The target is a four helix bundle protein from Bacteroidota.

Target sequence: MEERSVIKSFRDLEVYQFSFEAAMQIFQMTRNFPKDEMYSLTSQIVRSSRSVPANISEGWAKRKFEGVFKQHLIHALGSCAETTTWLDFAQACEYLENESFEKNRENYKRIGMMLNKLHKRWQSF

Starting minibinder: SSLKHLLKSEKYANKAQELEDIADAYGVDTPEGRYYYEKAFSALEKAALALVRFMYSVPDNASKATEKLFERVQAQIKKSLKRLEKILD

All structures and binding effects described here are computed predictions, not measurements.

## Mutant 1: L51->I/Q74->S

In the binder, L51 on helix 2 rests against target F125, while Q74 on helix 3 touches and hydrogen bonds to target Q123. Predicted affinity for L51->I/Q74->S is essentially unaltered, so the starting design remains the current lead.

I51 keeps the F125 contact, but the short S74 hardly reaches Q123. New contacts may compensate: binder E71 hydrogen bonds to Q123, and binder M55 and F70 meet target F125 and R121, respectively.

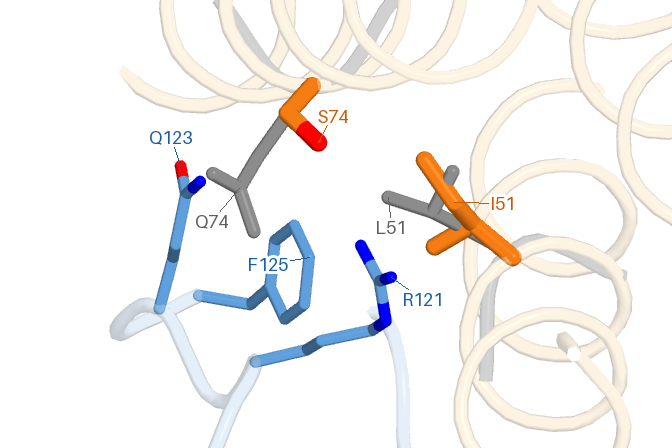
L51->I/Q74->S near target R121, Q123 and F125, with old side chains gray, new ones orange and target residues blue. In every panel, a dashed line is a polar contact in that particular model; only those that persist from model to model count as bonds in the text.

## Mutant 2: M55->I

M55, on binder helix 2, lies against target R121 and W122. M55->I in the binder leaves predicted binding about as it is, and the current lead stays.

The branched isoleucine keeps R121 and trades W122 for target K117 and L118, apparently an even exchange in this setting.

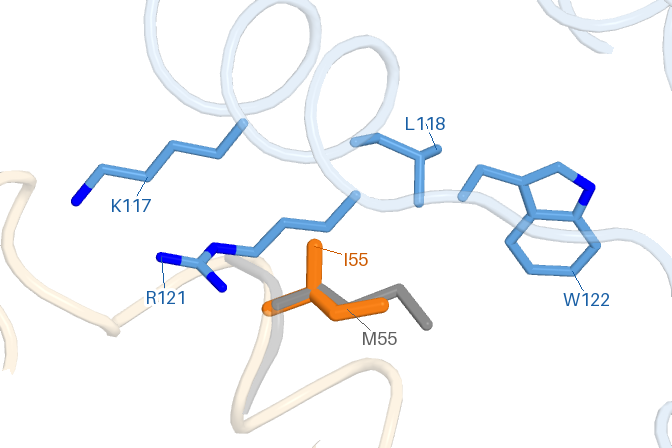
M55->I beside target K117, L118, R121 and W122.

## Mutant 3: E45->F

The binder is changed by E45->F, replacing a helix 2 glutamate that leans on target V6. What follows for predicted binding is a large impairment.

The mutant cannot be placed reliably on the target, so its contacts are unknown. A neighboring valine might seem to invite a hydrophobic residue, but the glutamate's charge or polarity may matter more.

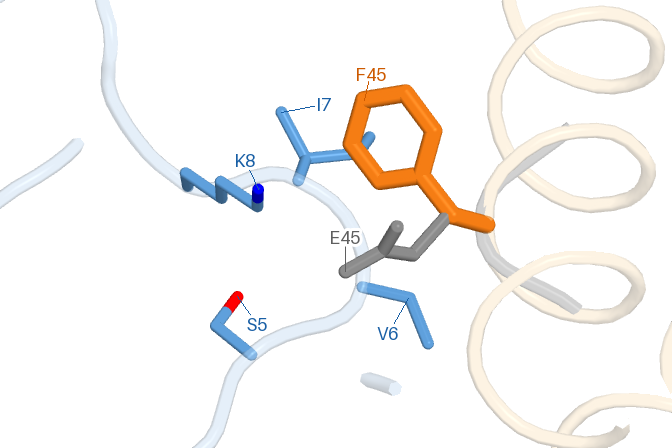
E45->F overlaid on the current lead's pose, with target S5, V6, I7 and K8.

## Mutant 4: M55->I/Y56->K

On binder helix 2, M55 touches target R121 and W122. Its neighbor Y56 nestles among target E14, V15, M114 and L118 and hydrogen bonds to the V15 backbone. Set against the current lead, the M55->I/Y56->K variant is far inferior in computed binding.

No dependable binding geometry emerges. Since M55->I alone is neutral, the likely cause is Y56->K, which puts a flexible, charged chain where a broad ring covers hydrophobic surface.

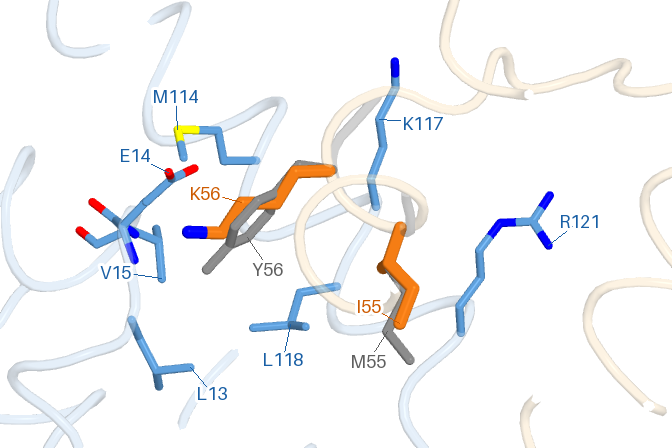
M55->I/Y56->K overlaid on the current lead's pose, with target E14, V15, M114, L118 and R121.

## Mutant 5: E38->D/A48->F

Binder helix 2 carries E38, which forms a salt bridge with target R4, and A48, which sits against target V6 and I7. For the binder carrying E38->D/A48->F, modelled association is disfavored relative to the current lead.

The arrangement of the complex is uncertain. Aspartate may fall short of R4, or phenylalanine may crowd the alanine's space, and this pair cannot distinguish the two.

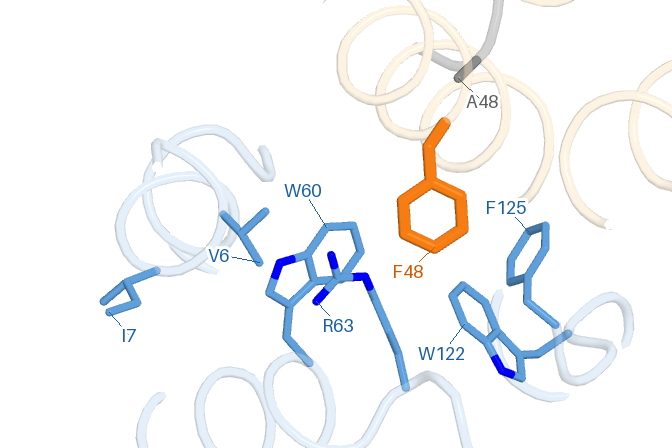
A48->F among target V6, I7, W122 and F125.

## Mutant 6: R53->L/Y56->F

R53 on binder helix 2 makes a salt bridge with target E14, and nearby Y56 supplies both ring contacts and a hydrogen bond to the target's V15 backbone. Predicted affinity for R53->L/Y56->F is severely compromised.

There is no trustworthy structure to inspect. Leucine lacks the charge and phenylalanine the hydroxyl, so losing either polar interaction, or both, could be responsible.

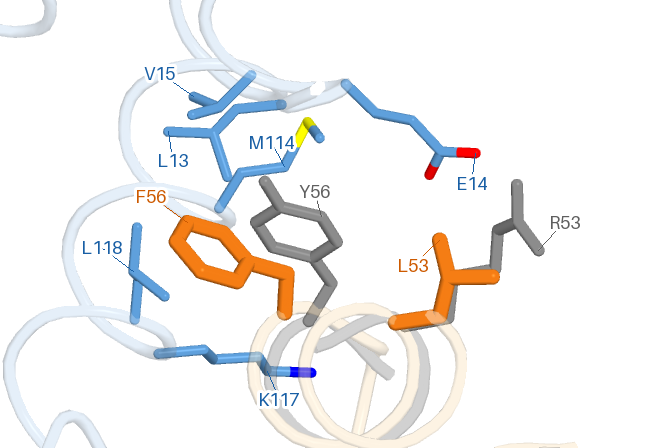
R53->L/Y56->F overlaid on the current lead's pose, with target E14, V15, M114 and L118.

## Mutant 7: M55->D/Q74->F

Binder M55 and Q74 together contact the target stretch from R121 to Q123. M55->D/Q74->F in the binder greatly weakens predicted binding.

The mutant finds no well-defined placement. Aspartate probably pays to shed water at a site suited to nonpolar packing, and phenylalanine cannot reproduce the hydrogen bond to Q123. Their separate costs are unknown.

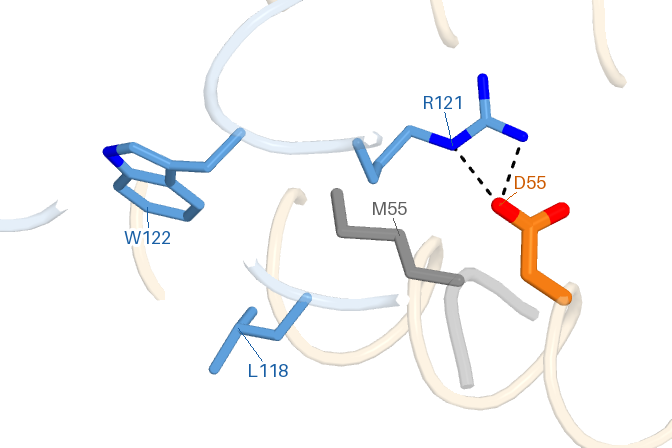
M55->D beside target L118, R121 and W122.

## Mutant 8: L49->F

The binder is changed by L49->F, at a helix 2 position touching target I7. The expected consequence for binding is impairment.

The modelled complex is too uncertain to show why. Both side chains are hydrophobic, which suggests that the larger, flatter ring is a poorer shape for this spot.

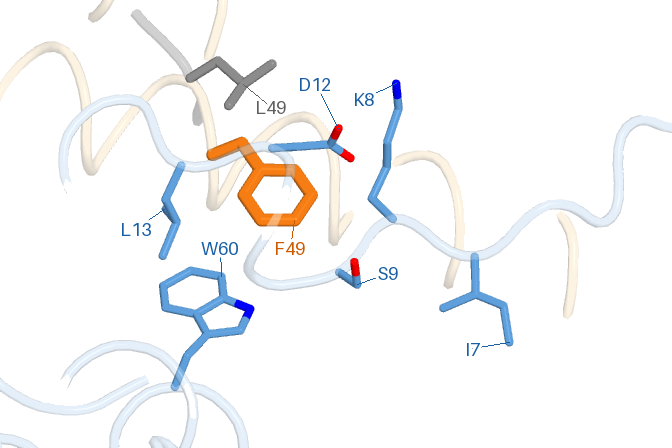
L49->F near target I7, D12, L13 and W60.

## Mutant 9: E45->M

Binder E45, next to target V6, now becomes methionine. When the E45->M variant is set against the current lead, its predicted binding is far inferior.

Its position on the target is unresolved. Methionine is flexible and close to glutamate in size, so bulk alone is unlikely to explain both this result and E45->F. What they share is the loss of the carboxylate.

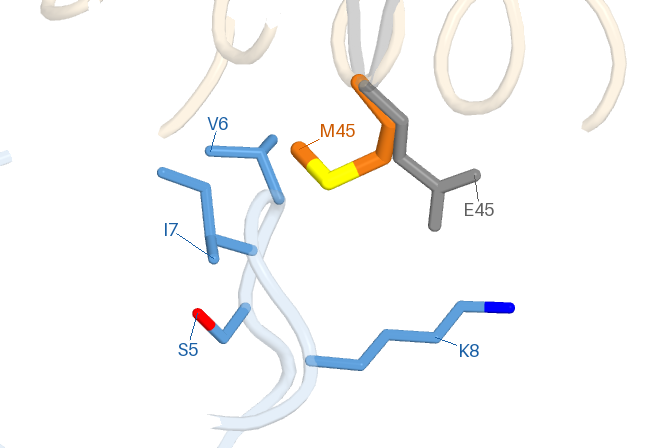
E45->M overlaid on the current lead's pose, with target S5, V6, I7 and K8.

## Mutant 10: E85->R

E85, on binder helix 3, only grazes target R4. For the binder carrying E85->R, predicted association is favored over the current lead, and this mutant takes its place.

R85 lies along target E3, forms a salt bridge with it and hydrogen bonds to the backbone of target R4. Reversing the charge likely turns an acidic neighbor into a partner, while arginine's length brings the backbone within reach.

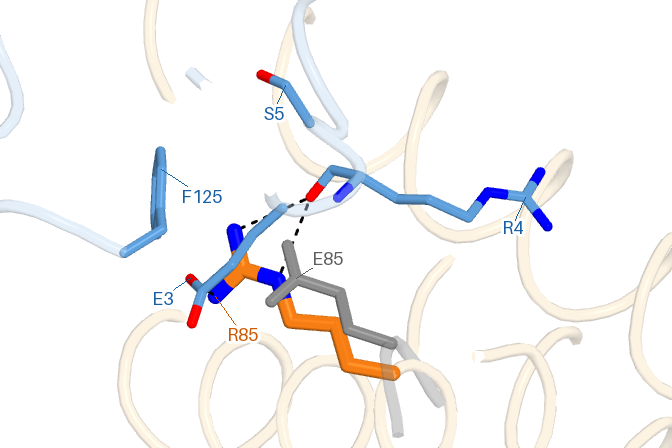
E85->R with target E3, R4, S5 and F125.

## Mutant 11: M55->I with R85 present

Binder M55, still against target R121 and W122, again becomes isoleucine. Predicted affinity for M55->I is improved, and the current lead now carries both I55 and R85.

As before, I55 contacts target K117, L118 and R121, where the leucine and the aliphatic stems of the basic residues plausibly suit it. These contacts do not explain why the benefit appears only now. A neutral replacement can be worth retesting once the background changes.

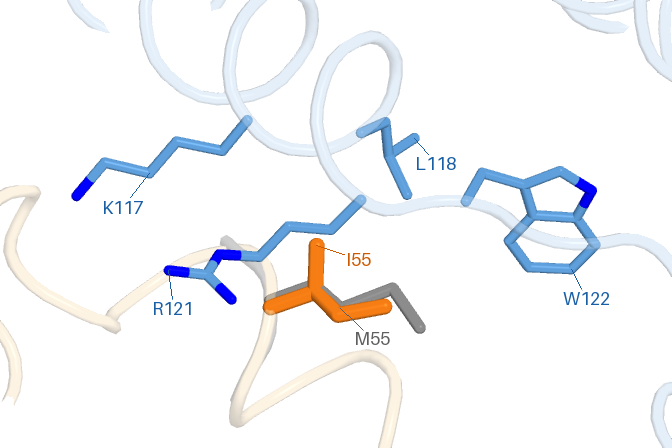
M55->I with target K117, L118, R121 and W122.

## Mutant 12: A48->F

Binder A48, whose methyl group meets target V6 and I7, is now replaced on its own. A48->F in the binder sharply weakens modelled binding.

The ring keeps both neighbors and reaches target W122 and F125, and binder Q74 also gains F125. However, binder L51 loses F125, and binder Y56 and D89 lose hydrogen bonds to the backbones of target E14 and R4. The ring seems to act as a wedge, adding local contact while disturbing the wider fit.

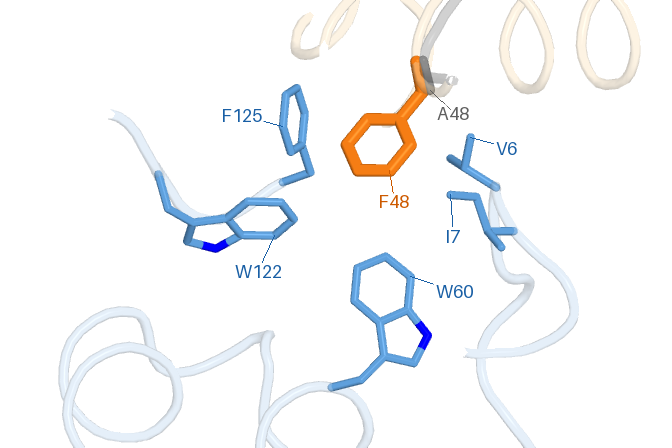
A48->F among target V6, I7, W60, W122 and F125.

## Mutant 13: F41->Y

The binder is changed by F41->Y, adding a hydroxyl to the helix 2 ring that covers target R4, S5 and V6. Computed binding is impaired as a result.

Y41 still touches R4 and V6 and hydrogen bonds to the backbones of S5 and V6. Meanwhile binder D89 loses its hydrogen bond to the R4 backbone, and binder R53 its packing against target E14. Accommodating the hydroxyl may shift the binder enough to outweigh the new bonds.

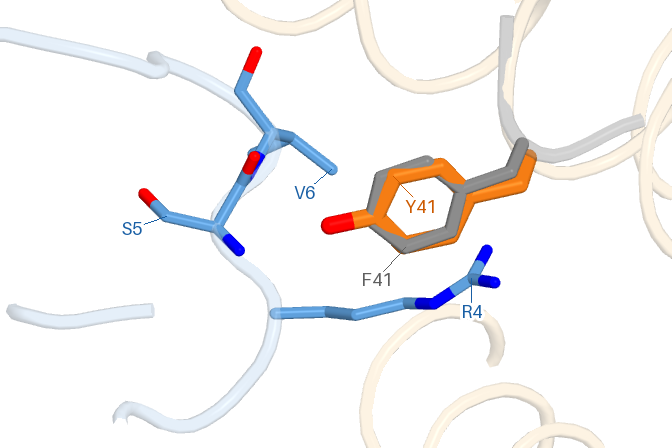
F41->Y beside target R4, S5 and V6.

## Mutant 14: E45->L/D89->S

Binder E45 adjoins target V6, while D89, at the binder's C terminus, holds target R4 through packing, a salt bridge and a hydrogen bond to its backbone. Compared with the current lead, the E45->L/D89->S variant proves far inferior in predicted binding.

No reliable complex is obtained. The result fits the other hydrophobic replacements of E45, though losing the salt bridge from D89 may also contribute.

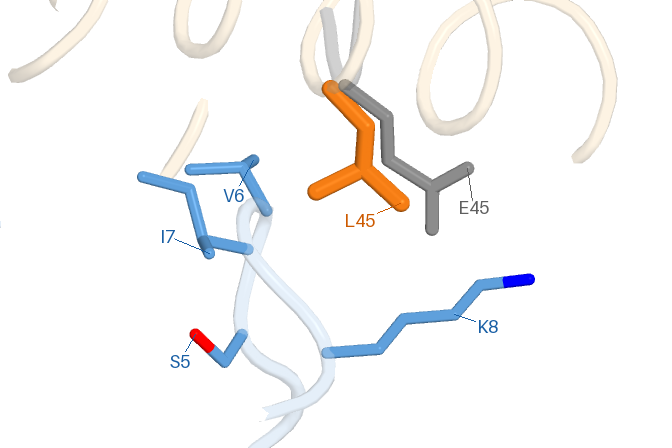
E45->L overlaid on the current lead's pose, with target S5, V6, I7 and K8.

## Mutant 15: I55->Q/K78->H

Binder I55 fits against target K117, L118 and R121, and K78 on binder helix 3 hydrogen bonds to target Q123. With I55->Q/K78->H, computed association is strongly disfavored relative to the current lead.

The new contacts cannot be assigned with confidence. Polar glutamine may suit position 55 poorly, as suspected for aspartate, and histidine may be too short to reach Q123.

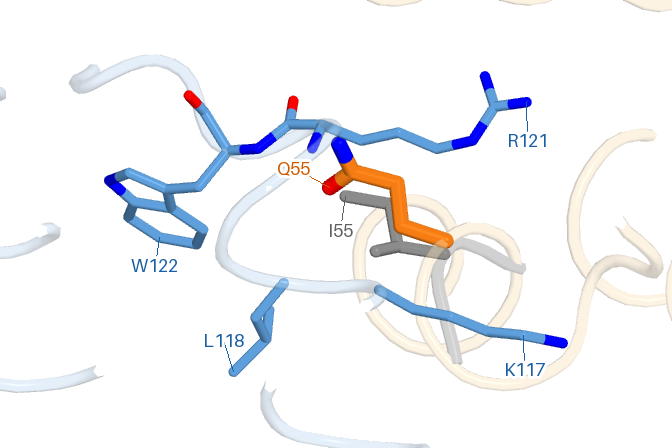
I55->Q overlaid on the current lead's pose, with target K117, L118, R121 and W122.

## Mutant 16: S57->E/L81->I

S57, at the end of binder helix 2, just brushes target K117, and L81 on helix 3 touches target V6 and F125. Predicted affinity for S57->E/L81->I is improved, and both replacements join the current lead.

I81 keeps the same partners, E57 remains at the fringe of K117, and binder L44 loses contact with V6. The contacts offer no clear explanation, although longer-range attraction to K117 or a better fit of isoleucine is possible.

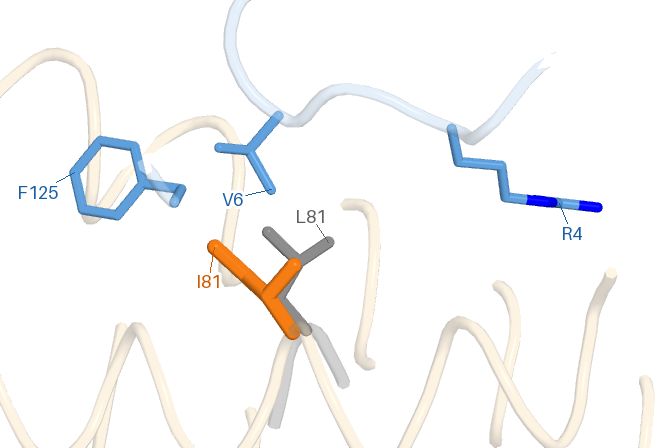
L81->I with target R4, V6 and F125.

## Mutant 17: F41->R

Binder F41 lies across the target loop from R4 to V6. F41->R in the binder is predicted to weaken binding greatly.

R41 makes no lasting target contact. Binder A48 leaves target V6 and I7, and binder E45 loses a salt bridge with target K8, while binder L49 picks up target D12 and binder V52 meets target L13 and W60. The binder appears to slide, perhaps because the ring is gone and target R4 repels the new charge.

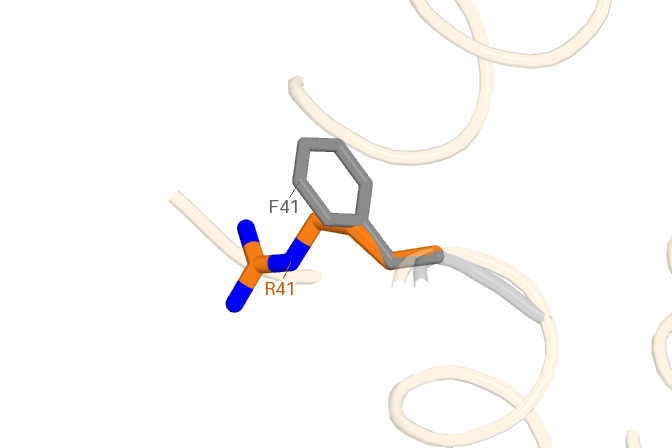
F41->R, with the previous binder overlaid on the mutant's pose and no target residue close enough to draw.

## Mutant 18: F41->W/E67->I

The binder is changed by F41->W/E67->I, replacing the ring over target R4, S5 and V6 and a helix 3 glutamate salt-bridged to target R121. What follows for predicted binding is enhancement, making this the current lead.

W41 retains the loop contacts, I67 scarcely reaches R121, and binder V58 no longer rests on R121. The broader indole may cover the loop well enough to offset these losses, but neither replacement is tested alone, so neither can take the credit.

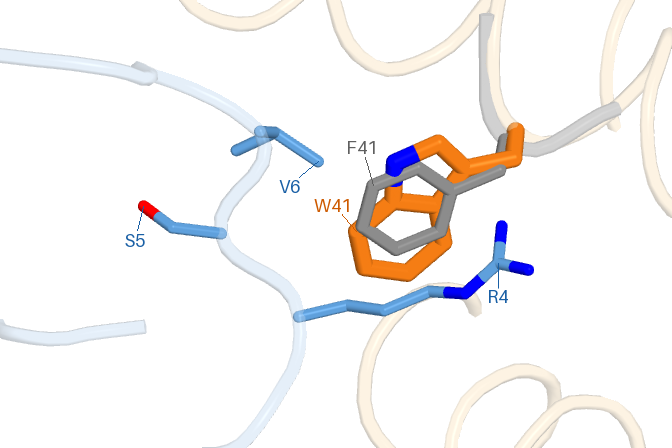
F41->W beside target R4, S5 and V6.

## Mutant 19: Y56->M

In the current lead, Y56 contacts target E14, V15, M114 and L118 and hydrogen bonds to the backbones of E14 and V15. Set against that design, the Y56->M variant is far inferior in modelled binding.

M56 still touches E14, V15 and M114 but gives up L118 and both hydrogen bonds, and binder E57 comes close to the like-charged target E14. Hydrophobicity alone seems unable to stand in for a ring tipped with a hydroxyl.

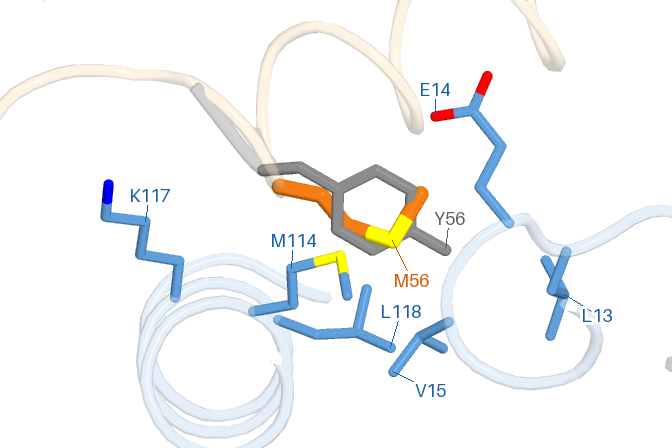
Y56->M among target E14, V15, M114 and L118.

## The resulting design

The best design overall is mutant 18, which differs from the start by F41->W/M55->I/S57->E/E67->I/L81->I/E85->R. Its predicted binding is far better than that of the starting design, and its interface is modelled with confidence.

Final sequence: SSLKHLLKSEKYANKAQELEDIADAYGVDTPEGRYYYEKAWSALEKAALALVRFIYEVPDNASKATIKLFERVQAQIKKSIKRLRKILD

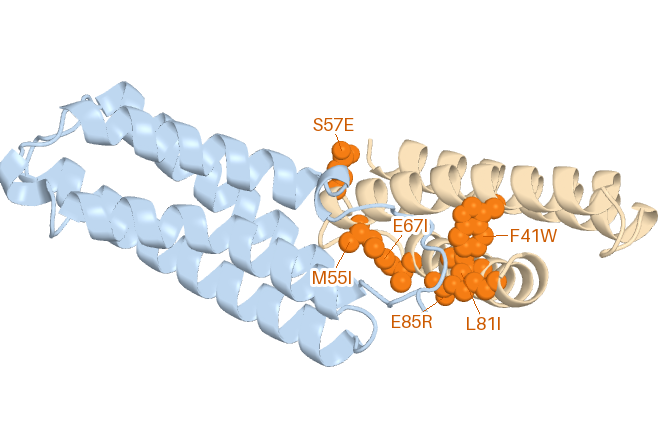
The whole final complex, with the target pale blue, the binder pale orange and side chains that differ from the start as orange spheres.

## What this target wants from a binder

Along the target's N-terminal loop, the predictions favor closely fitted side chains from binder helix 2: tryptophan or phenylalanine at 41, a small alanine at 48 and leucine at 49. Complementary charges surround them, with binder R85 pairing with target E3, and binder E38 and D89 with target R4. Glutamate is favored at 45, possibly because it can pair with target K8.

Against the target's helices, the predictions favor tyrosine at binder position 56, which both packs and hydrogen bonds to the backbone, and a nonpolar residue at 55, preferably isoleucine once R85 is present. The best design also keeps R53 opposite target E14. At the target's C terminus, it offers aliphatic I77 and I81 to F125 and polar Q74 and K78 to Q123, although serine is tolerated at 74 alongside L51->I.

The predictions argue against phenylalanine at binder positions 48 and 49, hydrophobic residues at 45, tyrosine or arginine at 41, and giving up Y56. Polar residues at 55 also look unfavorable, though they appear only in paired replacements. Extra contacts at one position are a poor trade when they disturb the fit elsewhere.